An antibody Fv against the antitoxin HigA-2

Picture a glutamine near the end of a helix, with both chains of an antibody closing around it. It lies at the heart of our site on HigA-2, a bacterial antitoxin. Every structure and effect here is computed rather than measured, from comparisons of modelled interfaces.

Here is the target: MPITTEEVVAIRQQLNLSRSVFAMYLRTNTRTLENWEQGRATPNAQATTLIRLVERFPQTIEQLAALG

And here is the starting Fv: VH: EVQLVESGGGLVQPGGSLRLSCAASGLDIDDYNMSWVRQAPGKGLEWVSVFGNEGKKNNADSVKGRFTISRDNSKNTLYLQMNSLRAEDTAVYYCARNPMIGLMDVWGQGTTVTVSS VL: DIQMTQSPSSLSASVGDRVTITCRASQSIRFYLNWYQQKPGKAPKLLIYAADFLQSGVPSRFSGSGSGTDFTLTISSLQPEDFAIYYCQEVDYLKWKFTFGPGTKVDIK

Structure prediction before any mutation:
Amino acid sequence: MPITTEEVVAIRQQLNLSRSVFAMYLRTNTRTLENWEQGRATPNAQATTLIRLVERFPQTIEQLAALG
Amino acid sequence: EVQLVESGGGLVQPGGSLRLSCAASGLDIDDYNMSWVRQAPGKGLEWVSVFGNEGKKNNADSVKGRFTISRDNSKNTLYLQMNSLRAEDTAVYYCARNPMIGLMDVWGQGTTVTVSS
Amino acid sequence: DIQMTQSPSSLSASVGDRVTITCRASQSIRFYLNWYQQKPGKAPKLLIYAADFLQSGVPSRFSGSGSGTDFTLTISSLQPEDFAIYYCQEVDYLKWKFTFGPGTKVDIK
């Protein structure tokens, strides 16, 4: 399921997460997330799936943090 | 121990103005999105305005241009400035905490606004 | 603009009955649907979020289901304290607009 720039921003904002914290949970860096949010790059299939999982099941954020 | 307390309601004539306050305790309002929701007598709930924790905000179409939501973090207080009031604005006004946008998990007890001649 | 309807507008049921309330959106809202309970003279209380997640502290007799345009709140065994009005609410997280349904009044026989 493709994800738009606007959706990436809105999913992060509805979760009350900063870019740096959201990037950390997604196992990417802040610069990469900024590129997705500004339309300079598109998340790959794995990143898109993870963002969609966090969107549907917000508790996934806590589980990702717990994986160390 | 989380509490929201609304104040500033009252009787006002059409065309008048009123500012509602929502004082928070047991939480820091700059960590959350916040909303105002109103309920006219005998009617259902109507969302009015939202203030995002990063500063984005939006109003319902019915109040756009007349109402302004704002936040004072030093006072831990949310505000709703209501201008050009109309009879249909008569309602109990609730503030609500949104841990996720639009999800209202803590509500105040409300403050009543009556707009009549 | 999303329009929300609820059915029925009111109902009466006996203690112990299974109660089902439905909510319909004018276009797909995926899972962005919440349920609230409001007792007379009180502020609303969140029951269900994201269509089917039970809010902490809410009794397990409440459950939510559905996706897209059609959603259901179920009370598996109605209790006297469940006398209230129930509202669904959609969330448009892109436009930051939120629409409540008109409510369903539940009376205990």
């Amino acid at each position: 399921m493709p994800i738009t720039t606007e959706e990436v921003v809105a999913i992060r904002q509805q979760l009350n997460l900063s870019r740096s914290v959201f990037a950390m949970y997604l196992r990417t860096n802040t610069r990469t997330l900024e590129n997705w949010e500004q339309g300079r790059a598109t998340p790959n299939a794995q990143a898109t799936t993870l963002i969609r999982l966090v969107e549907r099941f917000p508790q996934t954020i806590e589980q990702l943090a717990a994986l160390g | 121990e989380v509490q929201l307390v609304e104040s500033g309601g009252g009787l006002v004539q059409p065309g008048g103005s009123l500012r509602l306050s929502c004082a928070a305790s047991g939480l820091d309002i700059d960590d959350y999105n916040m909303s105002w929701v109103r309920q006219a007598p005998g009617k259902g709930l109507e969302w009015v305005s939202v203030f995002g924790n990063e500063g984005k905000k939006n109003n319902a179409d019915s109040v756009k241009g007349r109402f302004t939501i704002s936040r004072d973090n030093s006072k831990n207080t949310l505000y709703l400035q209501m201008n050009s009031l109309r009879a249909e604005d008569t309602a109990v006004y609730y503030c609500a905490r949104n841990p996720m946008i639009g999800l209202m998990d803590v509500w105040g007890q409300g403050t009543t606004v009556t707009v009549s001649s | 603009d999303i329009q929300m309807t609820q059915s029925p507008s009111s109902l009466s049921a006996s203690v112990g009955d299974r109660v089902t309330i439905t909510c319909r959106a004018s276009q797909s809202i995926r899972f962005y649907l919440n349920w609230y309970q409001q007792k007379p003279g009180k502020a609303p209380k969140l029951l269900i979020y994201a269509a089917d997640f039970l809010q902490s502290g809410v009794p397990s007799r409440f459950s939510g289901s559905g996706s897209g345009t059609d959603f259901t709140l179920t009370i598996s065994s109605l209790q006297p304290e469940d006398f209230a009005i129930y509202y669904c609410q959609e969330v448009d997280y892109l436009k930051w607009k939120f629409t409540f349904g008109p409510g369903t009044k539940v009376d205990i026989k």

Antibody residues are marked HC for heavy chain or LC for light chain, and are numbered sequentially along each chain. Unmarked residues belong to the target, including our glutamine, Gln14. Each mutant is made from, and compared with, the best design so far.

We begin with LC Phe31 to Tyr, in CDR-L1, which is predicted to bind worse. The phenylalanine lies against Glu55 and Arg56, while the tyrosine keeps only Arg56. Perhaps the added hydroxyl shifts the ring off their aliphatic stems.

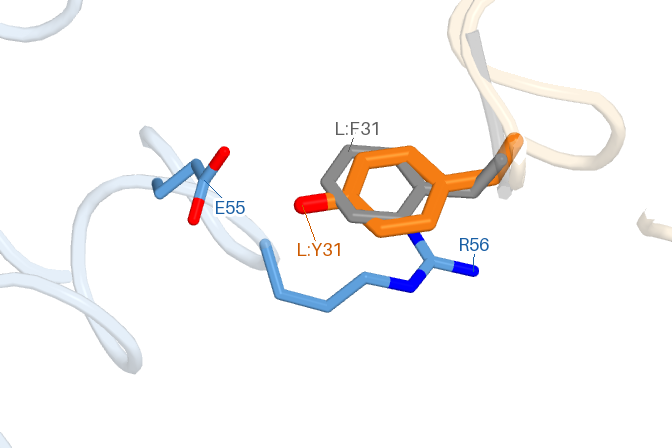
LC Phe31 to Tyr beside Glu55 and Arg56, with the old side chain gray, the new one orange and target residues blue. Only one of the repeated predictions is pictured each time, with dashes for its possible hydrogen bonds; only those that persist from model to model count as bonds in the text.

Combining HC Glu54 to Asp, HC Met100 to Gln and LC Phe31 to Ser is predicted to destabilize the complex severely. Originally, HC Glu54 pairs with Arg12 and hydrogen-bonds to Gln13, and HC Met100 rests on Gln14, Leu15 and Pro58. The mutant has no reliable placement. A shorter acid and two lost hydrophobic side chains are all plausible causes.

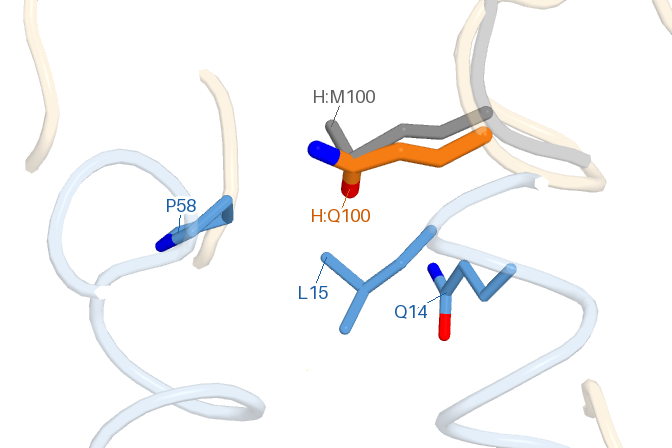
HC Met100 to Gln, with Gln14, Leu15 and Pro58.

Next, HC Met100 to Thr, HC Ile101 to Gln and LC Tyr93 to Lys are together expected to reduce affinity. The threonine no longer reaches Leu15 or Pro58, though the glutamine stays on Gln14. In CDR-L3, the lysine turns a hydrogen bond with Glu55 into a salt bridge, but gives up packing on Ile11 and Gln14. The new charge pair seems not to repay the lost packing.

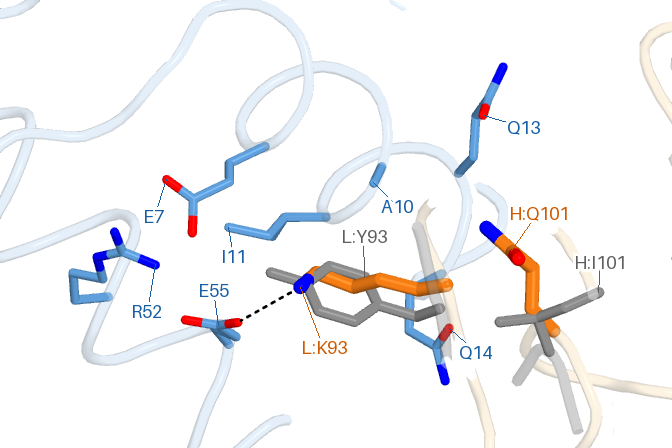
LC Tyr93 to Lys and HC Ile101 to Gln, with target residues including Ala10, Ile11, Gln14 and Glu55.

Now take HC Pro99 to Phe, in CDR-H3, which is predicted to boost binding. The proline only grazes Gln14 and Asn16, and the phenylalanine has no lasting contact, so look at the neighbors. HC Asn33 gains hydrogen bonds to the backbone of Gln13 and Gln14, and HC Ile101 settles on Leu15, although it and LC Tyr32 lose hydrogen bonds to Gln14. Removing proline's constraint may let the loop reseat. We carry this forward.

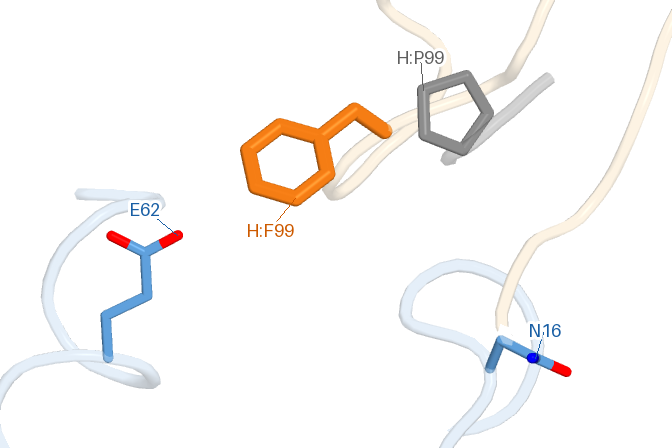
HC Pro99 to Phe, with Asn16 and Glu62.

With LC Leu94 to Ala, the model predicts much worse binding. The leucine lies against Glu6 and Glu7, and with alanine the Fv finds no convincing position. Even glutamates offer carbon atoms to pack on, and a methyl group is probably too short to cover them.

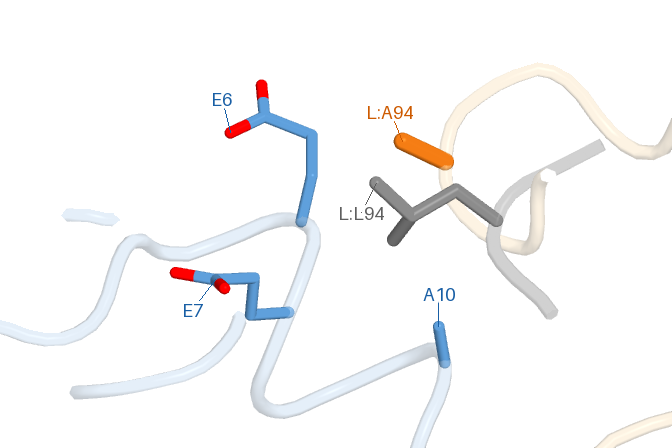
LC Leu94 to Ala, with Glu6, Glu7 and Ala10.

HC Asp28 to Thr, HC Asp30 to Ser and LC Tyr93 to Ile are jointly predicted to stabilize the complex. In CDR-H1, neither new residue holds on to the target, and the backbone hydrogen bond between HC Asp30 and Asn16 disappears. HC Asn33 takes up bonding to Asn16 as HC Asp31 and HC Asn53 let go. The isoleucine packs on Ala10 and Gln14, without the tyrosine's Ile11 contact or its hydrogen bonds to Glu7, Gln14 and Glu55. The contacts don't readily explain the gain or assign the credit. All three mutations enter the best design so far.

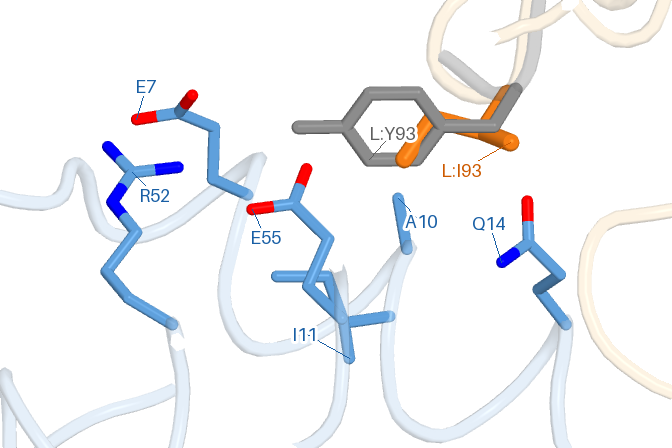
LC Tyr93 to Ile, with Glu7, Ala10, Ile11, Gln14, Arg52 and Glu55.

What about LC Arg30 to Asn, LC Ala50 to Thr and LC Ile93 to Leu? This set is predicted to diminish binding. The leucine adds Ile11 packing and a backbone hydrogen bond with Gln14. But the threonine loses the alanine's backbone hydrogen bond to Arg56, and removing the arginine breaks a salt bridge with Glu55. That bridge may be worth having, despite the like charge of Arg52 nearby.

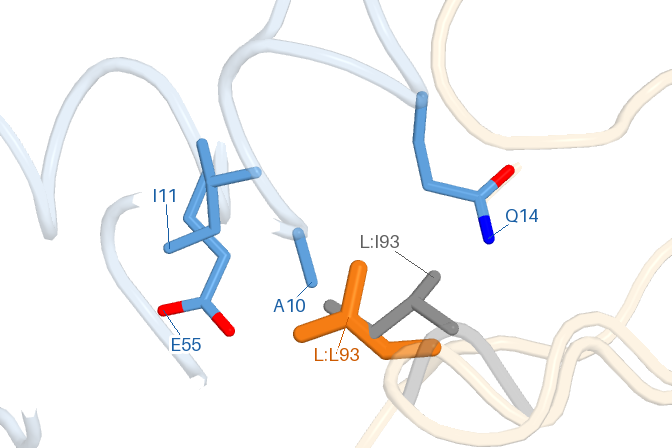
LC Ile93 to Leu, with Ala10, Ile11, Gln14 and Glu55.

For HC Gly102 to Leu, LC Tyr32 to Ser and LC Asp52 to Glu, the prediction is a steep drop in affinity. The glycine skims Gln14, the tyrosine packs on and hydrogen-bonds to Glu55, and the aspartate pairs with Arg56. No dependable structure emerges afterward, so crowding, the missing ring or the longer acid could each be responsible.

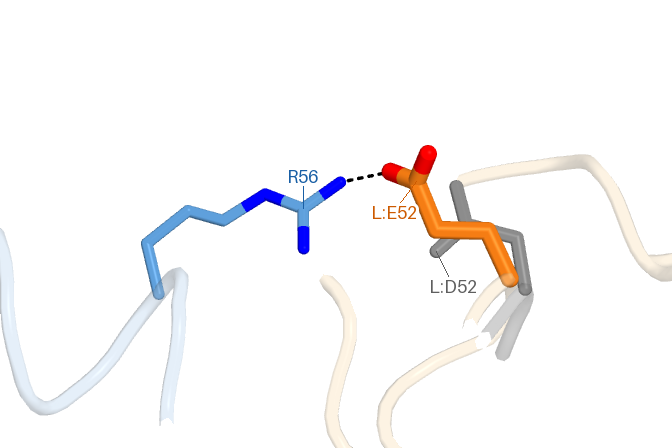
LC Asp52 to Glu, with Arg56.

Pairing HC Phe99 to Pro with LC Tyr49 to Leu is predicted to be harmful. The framework tyrosine's hydrogen bond to Gln59 goes, and HC Asn33 loses its bonds to Gln13 and Asn16, while HC Asp31 and HC Asn53 pick up Asn16. This fits the idea that proline seats the loop less well, though the two mutations can't be separated.

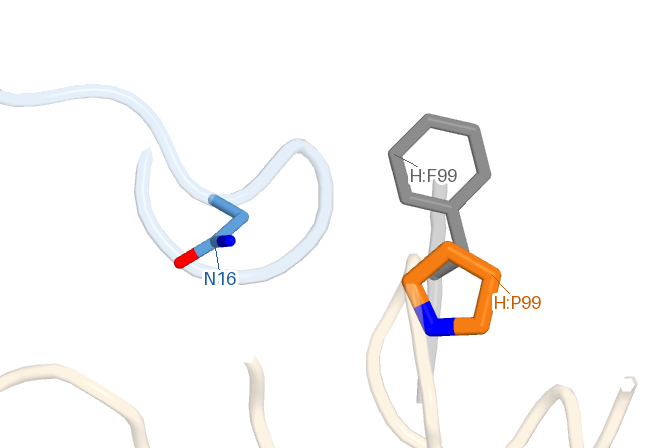
HC Phe99 to Pro, with Asn16.

The mutant with HC Asn53 to Leu, HC Ile101 to Thr and LC Arg30 to Tyr is predicted to bind worse. The leucine extends its packing from Asn16 to Leu17, and the threonine sits more closely on Gln14 and Leu15. However, HC Asn33 releases Asn16, and the tyrosine cannot replace the salt bridge to Glu55. These polar losses may outweigh the packing.

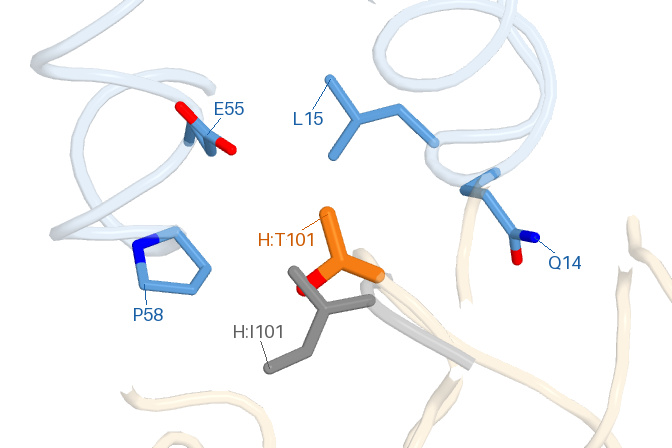
HC Ile101 to Thr, with Gln14, Leu15, Glu55 and Pro58.

HC Asn33 to His, in CDR-H1, is predicted to be harmless. Like asparagine, histidine hydrogen-bonds to the Gln13 backbone and to Asn16, and it trades a backbone bond with Asn16 for packing. Either polar side chain appears to serve, and we keep the asparagine.

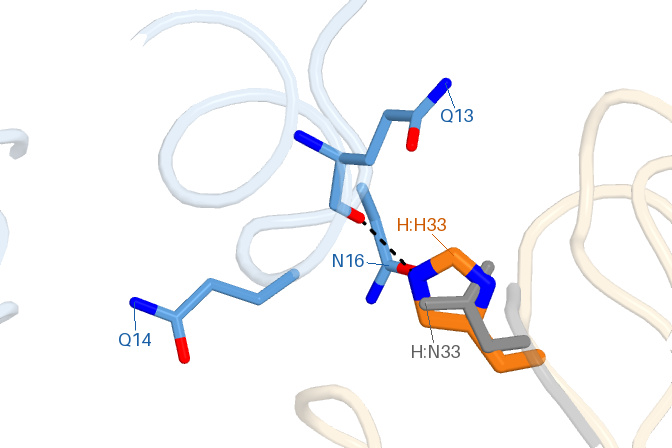
HC Asn33 to His, with Gln13, Gln14 and Asn16.

Back in CDR-H3, HC Asn98 to Gln, HC Phe99 to Gln and HC Met100 to Ser are expected to leave affinity about the same. HC Gln98 gains a backbone hydrogen bond with Asn16, HC Gln99 stays as peripheral as the ring was, and the serine still touches Pro58. So methionine isn't essential in this setting, but nothing is carried forward.

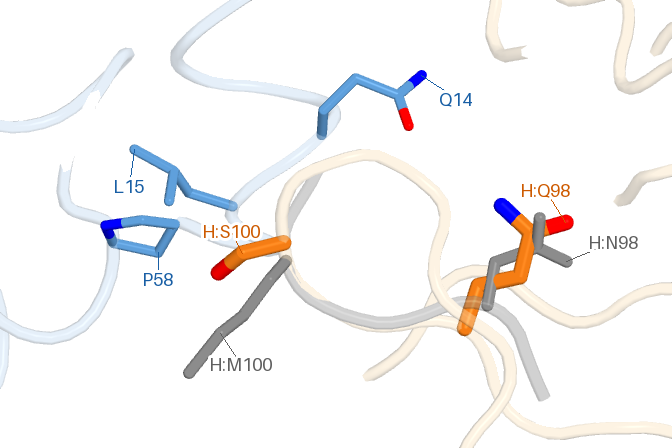
HC Met100 to Ser and HC Asn98 to Gln, with Gln14, Leu15 and Pro58.

Introducing HC Asn53 to Thr and LC Leu94 to Asp is predicted to be very harmful. The asparagine rests on Asn16 and the leucine on Glu6 and Glu7, but the mutant can't be placed with confidence. An acid facing two glutamates is the natural suspect, especially after the alanine result, although the threonine may contribute.

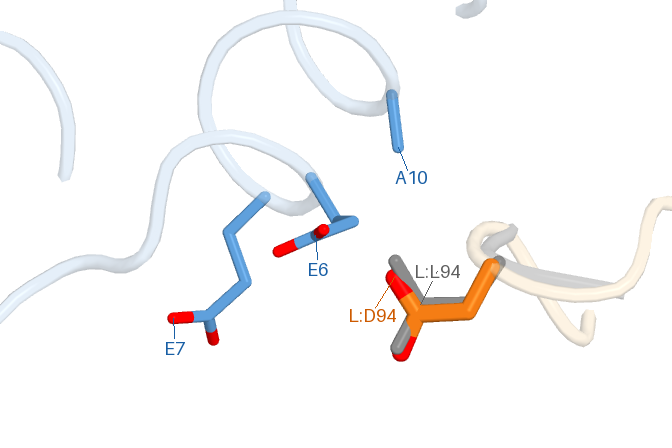
LC Leu94 to Asp, with Glu6, Glu7 and Ala10.

HC Gly102 to Asn with LC Asp52 to Val is predicted to destabilize the complex. The asparagine packs on Gln14 and hydrogen-bonds to it, while the valine, in CDR-L2, forfeits the salt bridge to Arg56. Losing that charge pair probably costs more than the new contact returns.

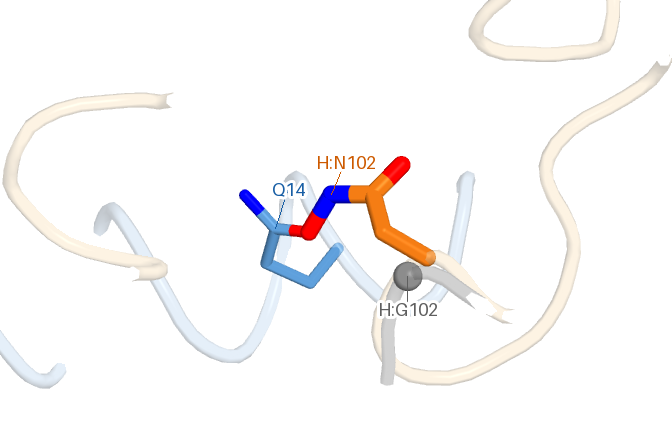
HC Gly102 to Asn, with Gln14.

After HC Asp31 to Pro, predicted binding is essentially unchanged. Both residues merely brush Asn16, so this edge of CDR-H1 seems tolerant. The aspartate stays.

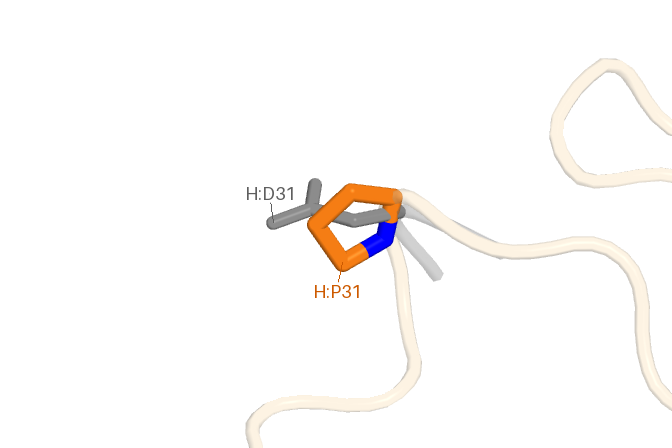
HC Asp31 to Pro, with no target residue close enough to be drawn.

On its own, LC Ile93 to Thr is expected to reduce affinity. Threonine keeps the Gln14 packing and adds a backbone hydrogen bond there, but loses Ala10. Both side chains are beta-branched, which suggests that isoleucine's larger nonpolar surface is what matters.

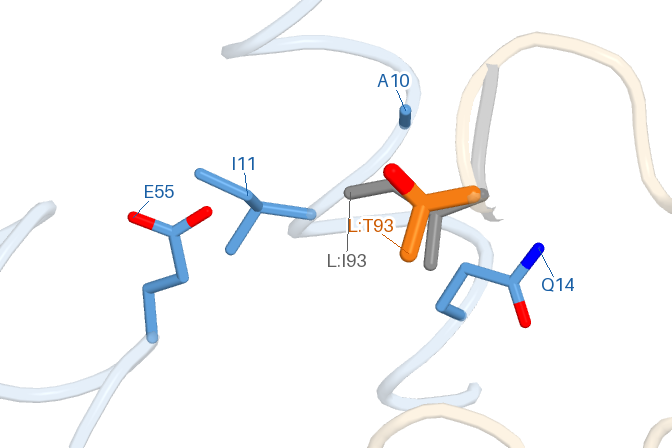
LC Ile93 to Thr, with Ala10, Ile11, Gln14 and Glu55.

HC Phe99 to Arg is predicted to be neutral. The arginine comes near Glu62 without forming a salt bridge and, like the ring, only grazes Gln14 and Asn16. HC Asn98 gains a backbone hydrogen bond with Asn16, but we stay with phenylalanine.

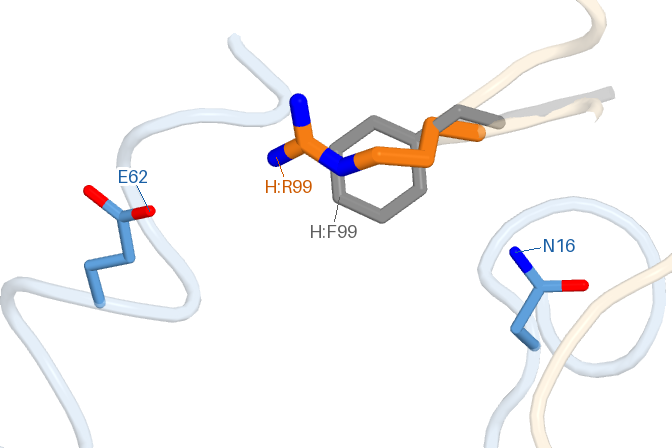
HC Phe99 to Arg, with Asn16 and Glu62.

Together, HC Phe99 to Leu and LC Phe53 to Ile are expected to enhance affinity. HC Leu99 and HC Asn98 both make backbone hydrogen bonds with Asn16, and HC Met100 packs on Leu15. In CDR-L2, the isoleucine leaves Arg56 but keeps Phe57, while LC Tyr49 comes to rest on Pro58. The smaller side chains may allow a closer fit, though neither can be credited alone. We keep both.

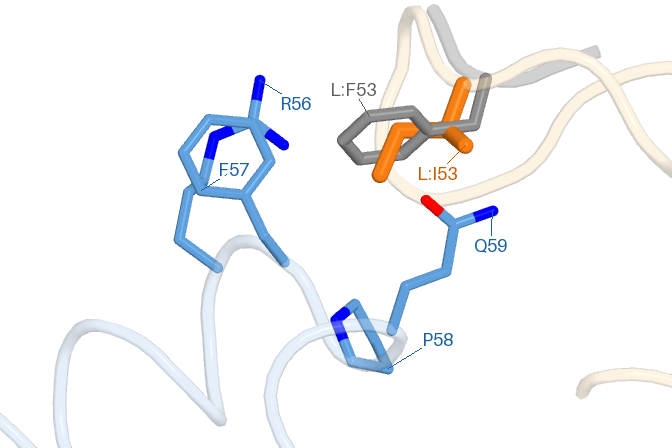
LC Phe53 to Ile, with Arg56, Phe57, Pro58 and Gln59.

That mutant is the best design overall, and is predicted to bind far better than the start. It carries HC Asp28 to Thr, HC Asp30 to Ser, HC Pro99 to Leu, LC Phe53 to Ile and LC Tyr93 to Ile.

Here is its sequence: VH: EVQLVESGGGLVQPGGSLRLSCAASGLTISDYNMSWVRQAPGKGLEWVSVFGNEGKKNNADSVKGRFTISRDNSKNTLYLQMNSLRAEDTAVYYCARNLMIGLMDVWGQGTTVTVSS VL: DIQMTQSPSSLSASVGDRVTITCRASQSIRFYLNWYQQKPGKAPKLLIYAADILQSGVPSRFSGSGSGTDFTLTISSLQPEDFAIYYCQEVDILKWKFTFGPGTKVDIK

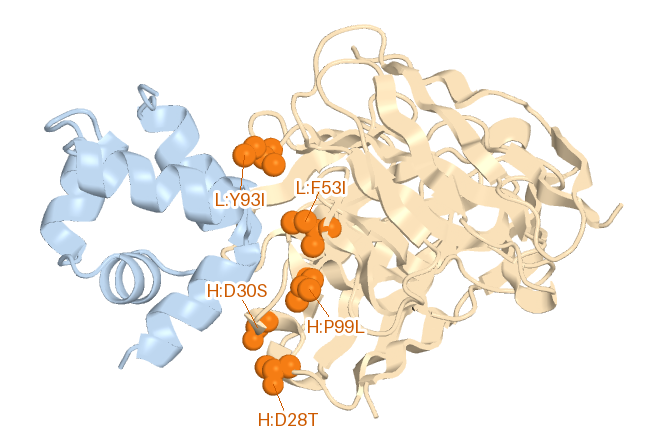
The whole final complex, target pale blue and binder pale orange, with side chains that differ from the start as orange spheres.

So what does HigA-2 want? Along the helix from Glu6 to Gln14, the predictions favor substantial nonpolar side chains, LC Leu94 and LC Ile93, with HC Ile101 meeting Gln14 from the heavy chain. Around Gln13 and Asn16, they favor hydrogen bonds from a polar residue such as HC Asn33 and from the CDR-H3 backbone. Around Glu55, Arg56 and Phe57, the best design packs LC Phe31, LC Tyr32 and LC Ile53, and it keeps three salt bridges: LC Arg30 with Glu55, LC Asp52 with Arg56 and HC Glu54 with Arg12. Those bridges were only altered alongside other mutations, so their individual worth is less certain.

The predictions argue against proline at HC position 99, tyrosine at LC 31, threonine at LC 93, and a small or acidic residue at LC 94. They also caution against trading an existing salt bridge for extra contacts elsewhere.